User: The target is a large polyvalent protein associated domain-containing protein from Oscillospiraceae, possibly just one domain of it.

Target: MKVEFTFDKEQIQQYGYTVDAVKQTILRGFVAKGLRCTSDDEPMTFTDSGHKEDFSNMWAILMALLRTDWFPKFAASCTWYDDDGTQEDVLSQAWKIQRQKMA

Starting nanobody: QLQLVESGGGLVQAGGSLRLSCTASGFAIAMGWFRQGPGKEREFVASIYWIGDTTNYADSVKGRFTISRDNAKNTLYLQMNSLKSEDTAVYYCAAQTESKLRLPQDEDAYDYWGKGTRVTVSS

Predicted structure:
Amino acid sequence: MKVEFTFDKEQIQQYGYTVDAVKQTILRGFVAKGLRCTSDDEPMTFTDSGHKEDFSNMWAILMALLRTDWFPKFAASCTWYDDDGTQEDVLSQAWKIQRQKMA
Amino acid sequence: QLQLVESGGGLVQAGGSLRLSCTASGFAIAMGWFRQGPGKEREFVASIYWIGDTTNYADSVKGRFTISRDNAKNTLYLQMNSLKSEDTAVYYCAAQTESKLRLPQDEDAYDYWGKGTRVTVSS
């Protein structure tokens, strides 16, 4: 299992942040759960480490990122890859999260 | 419960230098400096992550201020050079002990705060 991130560098800089700050924030979220960063360049990439909790931990991090005010603005793409080669567009879930906040 | 104690503040002439220190009572995965000038809201100055030594600076201090950390002493430093009257503020040390999905420039990224140390830059 893996997830790949790309970033909207212009938007990040327009809001007064840096790409490195955005990347490091995401990195620390994954590392805190024992998940591997296999690339810190674009696409920034994380994989499971073979633990049975890794799937739920990775998705908990992704859902938490979607709930922030900054991640949906600053991510250009976020793609989940299952072990069978299927893909999911994680950013497409943002509308569900926004609807829950408005309810 | 993490405690943060700042030191090194004082009066300095414009163009001068000052070094702030912040001692933490335990481990922090990220630390930063914020400041509040007279009549202003508190603003981000600089941050450092323990892993990778990644630093972030506010544009107003880039090239003049340097953040660093001595992990063996749990001590954060801010070296302030080429000081200007606009740098007059109370400087606060801040720390994050658990991973959050908050950006280091934002105050809500940090769980623990020192009481601050006053820096006055005279012209």

What is the site like?

Expert: It is mostly helical, combining polar target residues such as D20, Q24 and R28 with hydrophobic ones such as V31, A64, L65 and F74. Loops contribute Y17, T18, T68 and W70. All structures and outcomes here are computed predictions, untested by experiment. Numbering runs sequentially along each chain, without an antibody scheme.

User: Would T54S+L103P be expected to raise or lower binding relative to the start?

Expert: Lower it, most likely, so the start remains the current lead. Serine removes a methyl from the binder's CDR2 loop and proline constrains CDR3, but neither design docks reliably enough to explain the drop.

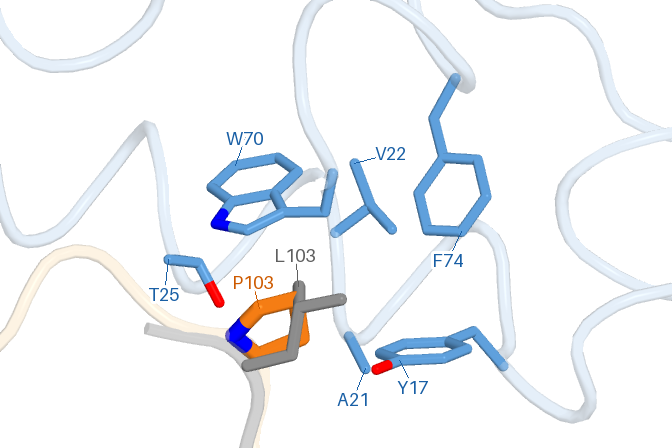
L103P near target Y17, T25 and W70, with the old side chain gray, the new one orange and target residues blue. Only one of the repeated predictions is pictured each time, with dashes for its possible hydrogen bonds; some don't hold up in repeat predictions, and the text doesn't count them.

User: Would A30K+L101Y+L103V bind more weakly or more strongly?

Expert: More weakly, by prediction. CDR1 gains a charge, while one CDR3 leucine turns aromatic and another shrinks. Their contacts are uncertain.

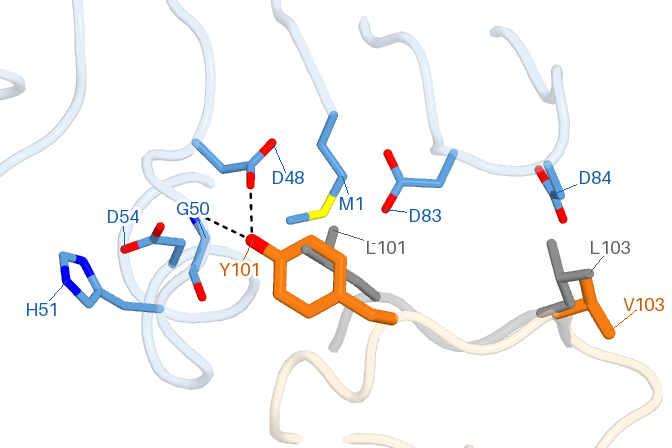
L101Y+L103V near target D48, H51 and D54, with the old binder laid onto the new pose.

User: Does G52R enhance binding?

Expert: No, predicted binding falls. A flexible CDR2 glycine becomes bulky and charged, though no dependable pose shows why that hurts.

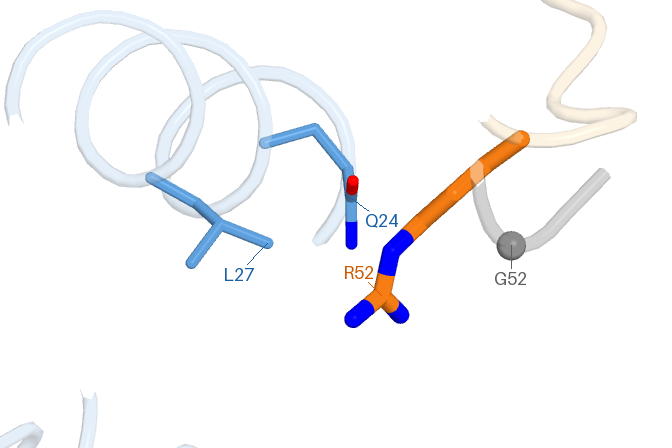
G52R near target Q24 and L27.

User: Would K100N+D106L raise or lower binding?

Expert: It is expected to lower it. CDR3 loses a positive and a negative charge, and its placement stays unresolved.

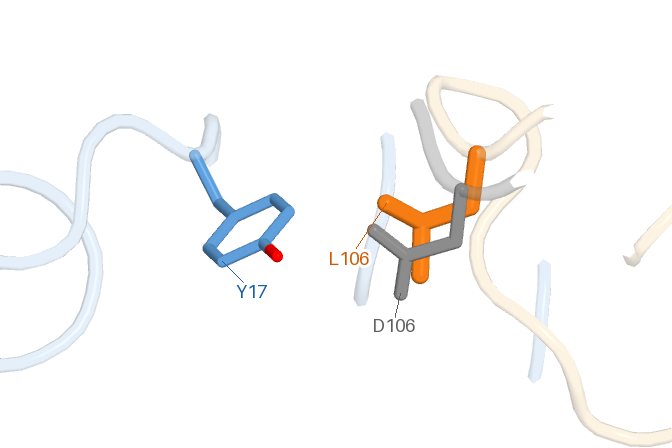
D106L near target Y17.

User: Is K100S+Q105E weaker or stronger?

Expert: Weaker, as modelled. Both substitutions make CDR3 more negative, but there are no trustworthy contacts to implicate charge.

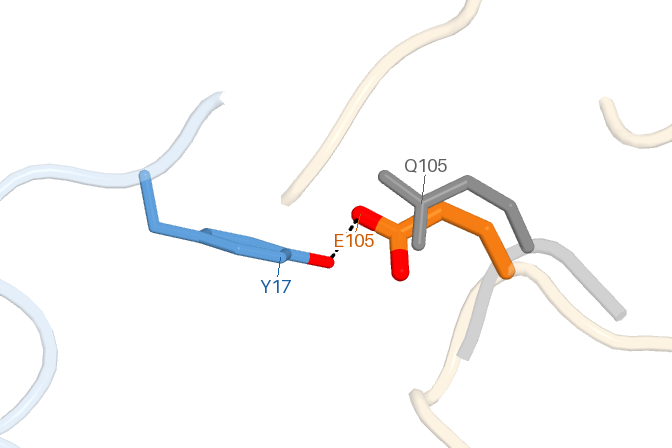
Q105E near target Y17, with the old binder laid onto the new pose.

User: Does Q96Y+R102T+Q105R improve binding?

Expert: No, it reduces computed binding. CDR3 gains a ring and effectively relocates its arginine, without settling onto the target.

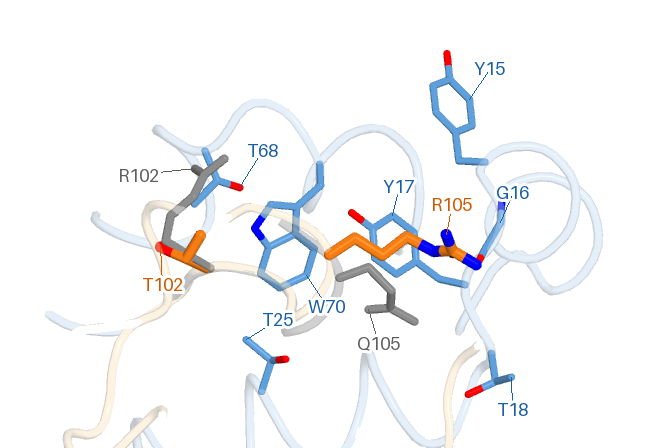
R102T+Q105R near target Y17, T25 and W70.

User: Would Y49S raise binding or lower it?

Expert: Lower it, the prediction suggests. A CDR2 aromatic becomes small and polar; uncertain docking leaves the cause open.

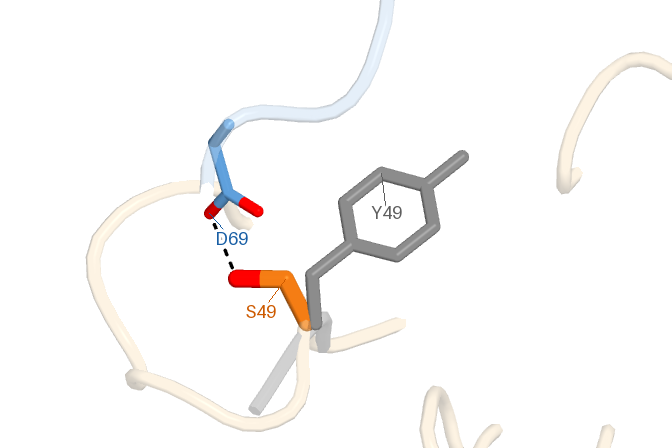
Y49S near target D69, with the old binder laid onto the new pose.

User: Would D106V weaken or strengthen binding?

Expert: It is predicted to weaken it. A branched hydrophobic residue replaces an acid in CDR3, with no clear partner for either.

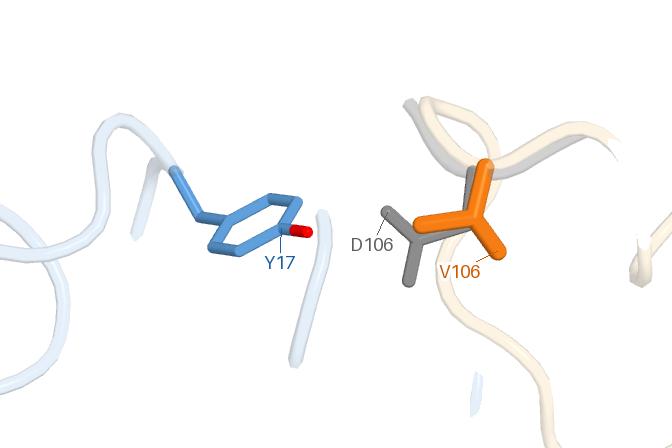
D106V near target Y17.

User: Does P104S enhance binding?

Expert: No, modelled binding drops. Losing proline may loosen CDR3, though the poses are too doubtful to confirm that.

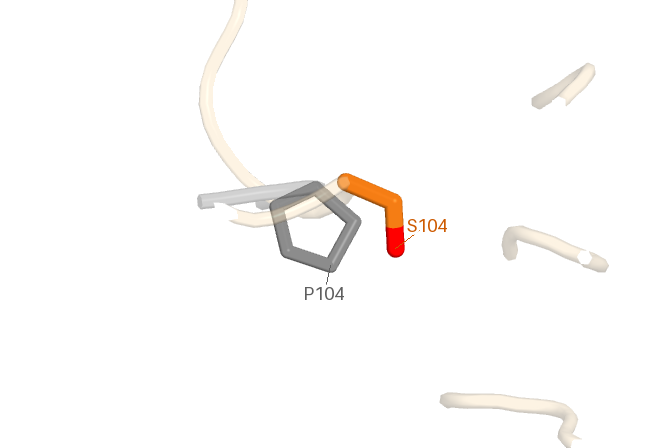
P104S, with the old binder laid onto the new pose and no target residue close enough to draw.

User: Would L103W raise or lower binding?

Expert: Lower it, by prediction. CDR3 gains a bulky indole but no reliable placement. The start is still the current lead.

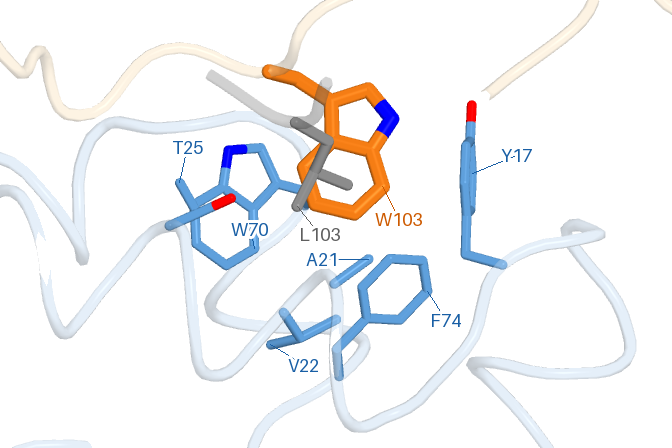
L103W near target Y17, W70 and F74.

User: Is A30Y+Y49A+T54S weaker or stronger?

Expert: Stronger, as predicted, and it becomes the current lead. A defined pose now emerges. Binder Y30 rests against target R28, while binder S54 hydrogen-bonds to target D20 and lies against Q24. Its small hydroxyl side chain plausibly suits that polar helix face. Binder A49 makes no consistent contact. This trial cannot separate the contributions of the three substitutions.

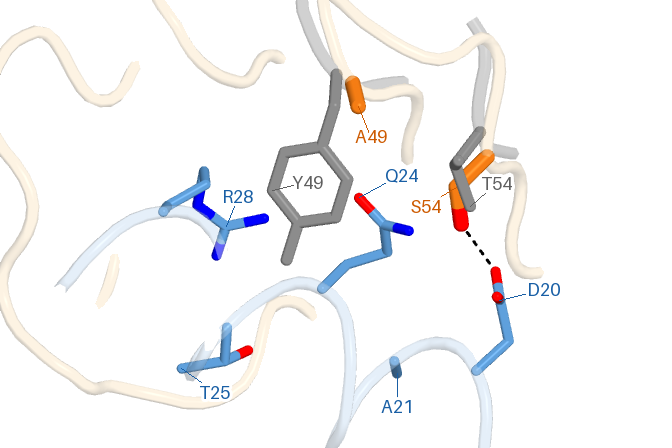
Y49A+T54S near target D20, Q24 and R28.

User: Does Y30L enhance binding over the current lead?

Expert: Yes, predicted binding improves greatly, and L30 is carried forward. Like the tyrosine, it sits against target R28, and binder I51 now meets target V31. The smaller leucine may fit the hydrocarbon stretch of the arginine better, letting CDR2 settle onto the same helix.

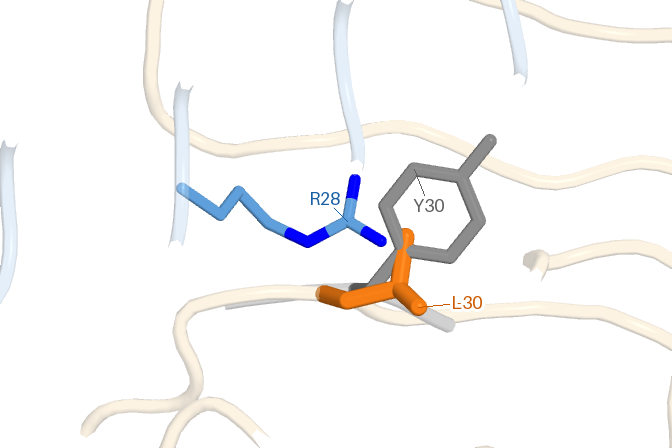
Y30L near target R28.

User: Would D106L alone raise or lower binding?

Expert: It is expected to lower it sharply. Binder D106 both touches and hydrogen-bonds to target Y17. Leucine keeps the contact but cannot form the bond, and binder L103 loses target T25. The polar link may help position CDR3 in this design.

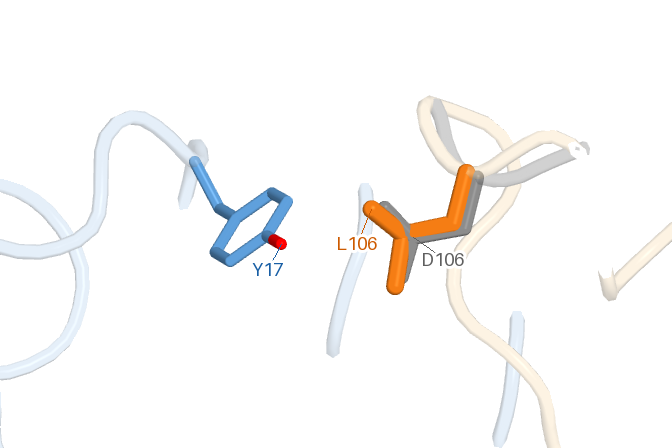
D106L beside target Y17.

User: Would I29L+R102Y bind more weakly or more strongly?

Expert: Much more weakly, as modelled. Either residue at binder position 29 only grazes target R28. Binder R102, however, forms a salt bridge with target D69, whereas the uncharged tyrosine merely brushes T25, R28 and W70. Binder D106 also loses its packing against target Y17. The missing charge pair is a plausible cause, though it is not isolated.

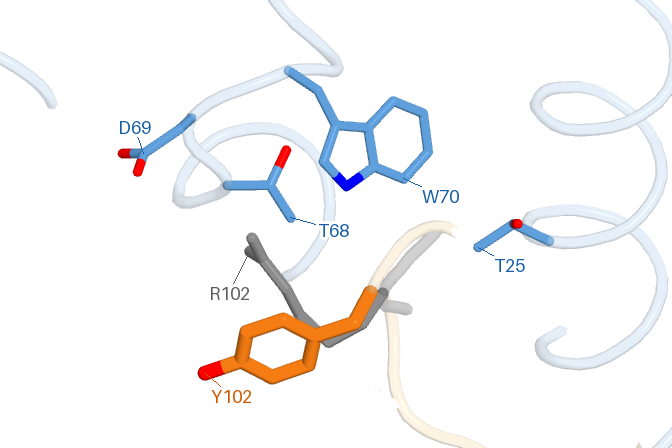
R102Y near target T25, D69 and W70.

User: Does A49W+R102Y enhance binding?

Expert: No, computed binding falls steeply. Where binder A49 skims target R28, tryptophan presses against Q24 and R28 and hydrogen-bonds to Q24. Yet the salt bridge to target D69 goes again, and binder L30, I51 and N56 lose their packing against target R28, V31 and A21, respectively. The large ring may displace its neighbours, but R102Y could share the blame.

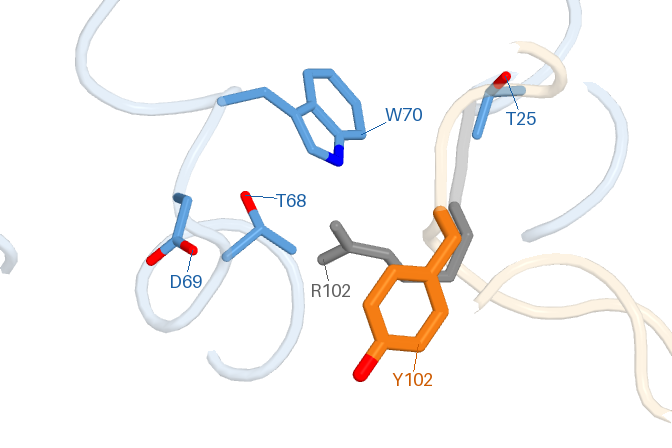
R102Y near target T25, T68, D69 and W70.

User: Would L101I raise or lower binding?

Expert: Lower it greatly, the prediction suggests. Binder L101 nestles against target A64 and L65 and makes a backbone hydrogen bond to W70. With isoleucine, the pose becomes uncertain. Both are hydrophobic and equal in size, so branching closer to the backbone may be what spoils the fit.

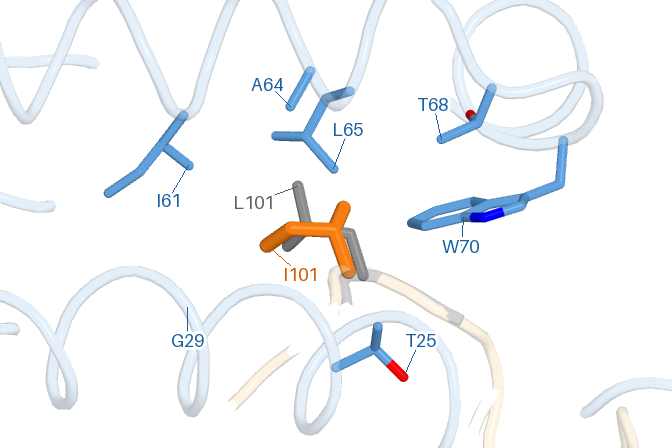
L101I near target A64, L65 and W70.

User: Is Q96W+Q105I weaker or stronger?

Expert: Far weaker, by prediction. In the current lead, Q96 lightly touches target R28 and Q105 leans on target Y17. With both glutamines replaced by hydrophobic residues, no reliable pose remains, so the contacts cannot show which substitution is responsible.

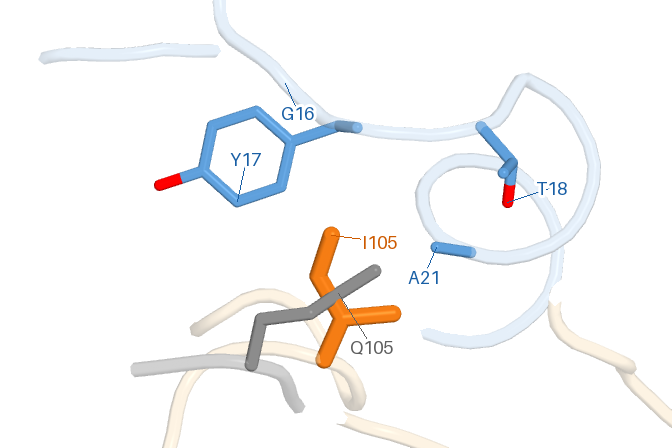
Q105I near target G16, Y17, T18 and A21.

User: Does W50S enhance binding?

Expert: Yes, it is predicted to, and it joins the current lead. Neither residue at this CDR2 position holds a steady contact with the target, so direct interactions do not explain the gain. Removing bulk beside binder I51 might help the loop settle.

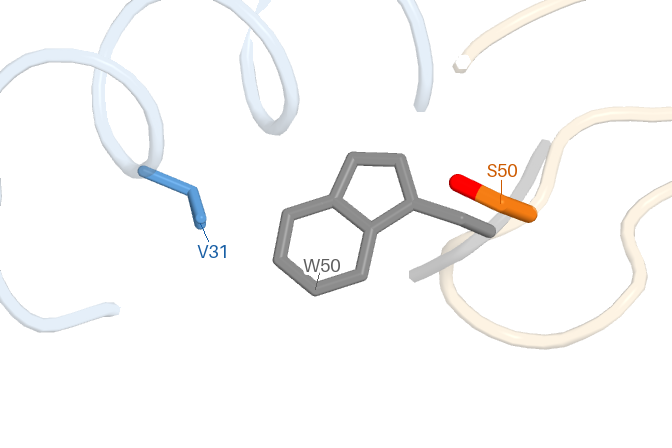
W50S near target V31.

User: Would N56S+Q105Y raise or lower binding?

Expert: It is expected to raise it, and both substitutions are kept. Binder N56 hydrogen-bonds to target T18 and rests on A21, while serine hardly reaches either. Binder Q105 contacts target Y17 and bonds to the G16 backbone; tyrosine instead spans Y17 and A21 and bonds to the T18 backbone.

The ring may take over the surface that serine vacates, but neither substitution is tested alone. Binder R102 also loses its salt bridge to target D69, and binder D106 its contacts with target Y17, so those interactions appear dispensable here.

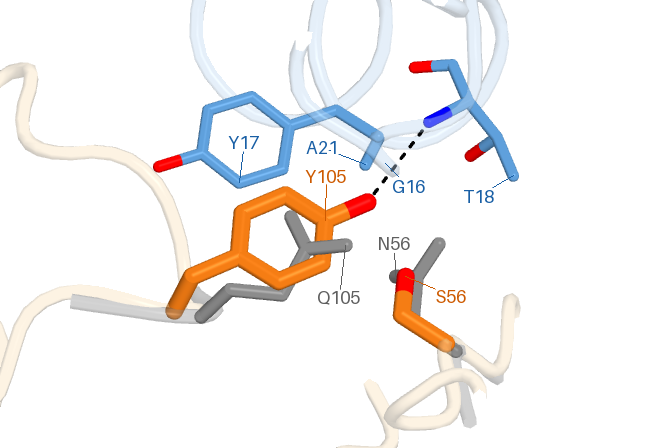
N56S+Q105Y near target G16, Y17, T18 and A21.

User: Which design is best overall?

Expert: The one carrying A30L+Y49A+W50S+T54S+N56S+Q105Y relative to the start. Its predicted binding is far better, and its interface is modelled with confidence.

Final sequence: QLQLVESGGGLVQAGGSLRLSCTASGFAILMGWFRQGPGKEREFVASIASIGDSTSYADSVKGRFTISRDNAKNTLYLQMNSLKSEDTAVYYCAAQTESKLRLPYDEDAYDYWGKGTRVTVSS

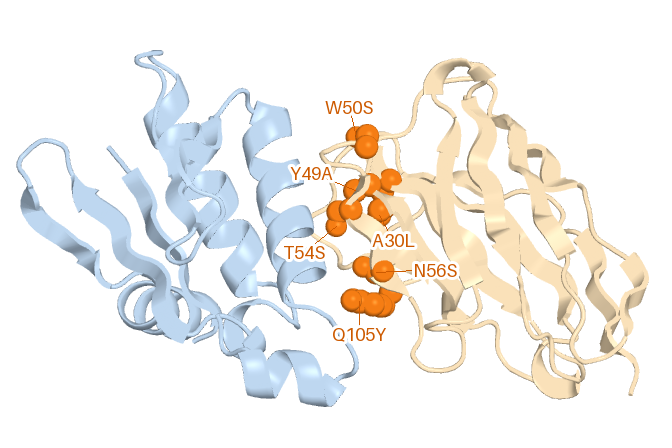
The whole final complex, with the target pale blue, the binder pale orange and side chains that differ from the start as orange spheres.

User: What does this target want from a binder?

Expert: The predictions favor a closely fitted hydrophobic stretch in CDR3. Binder L101 lies against target A64 and L65, binder L103 sits among target Y17, V22, T25, W70 and F74, and binder P104 covers target A21. Tyrosine at 105, paired with serine at 56, offers both a ring for packing and a hydroxyl for hydrogen bonding.

Around target R28, they favor aliphatic side chains at binder positions 29, 30 and 51, with leucine much preferred to tyrosine at 30. Small polar residues complete the interface: binder S54 bonds to target D20, and binder S99 to the backbone of target G29.

They disfavor isoleucine at 101 and leucine or valine at 106, as well as combinations containing R102Y or Q96W+Q105I. Replacing binder L103, P104 or G52 also fares worse, though only in designs with uncertain poses. Overall, the predictions favor side chains whose shape preserves their neighbours' packing over those that simply add bulk or hydrophobicity.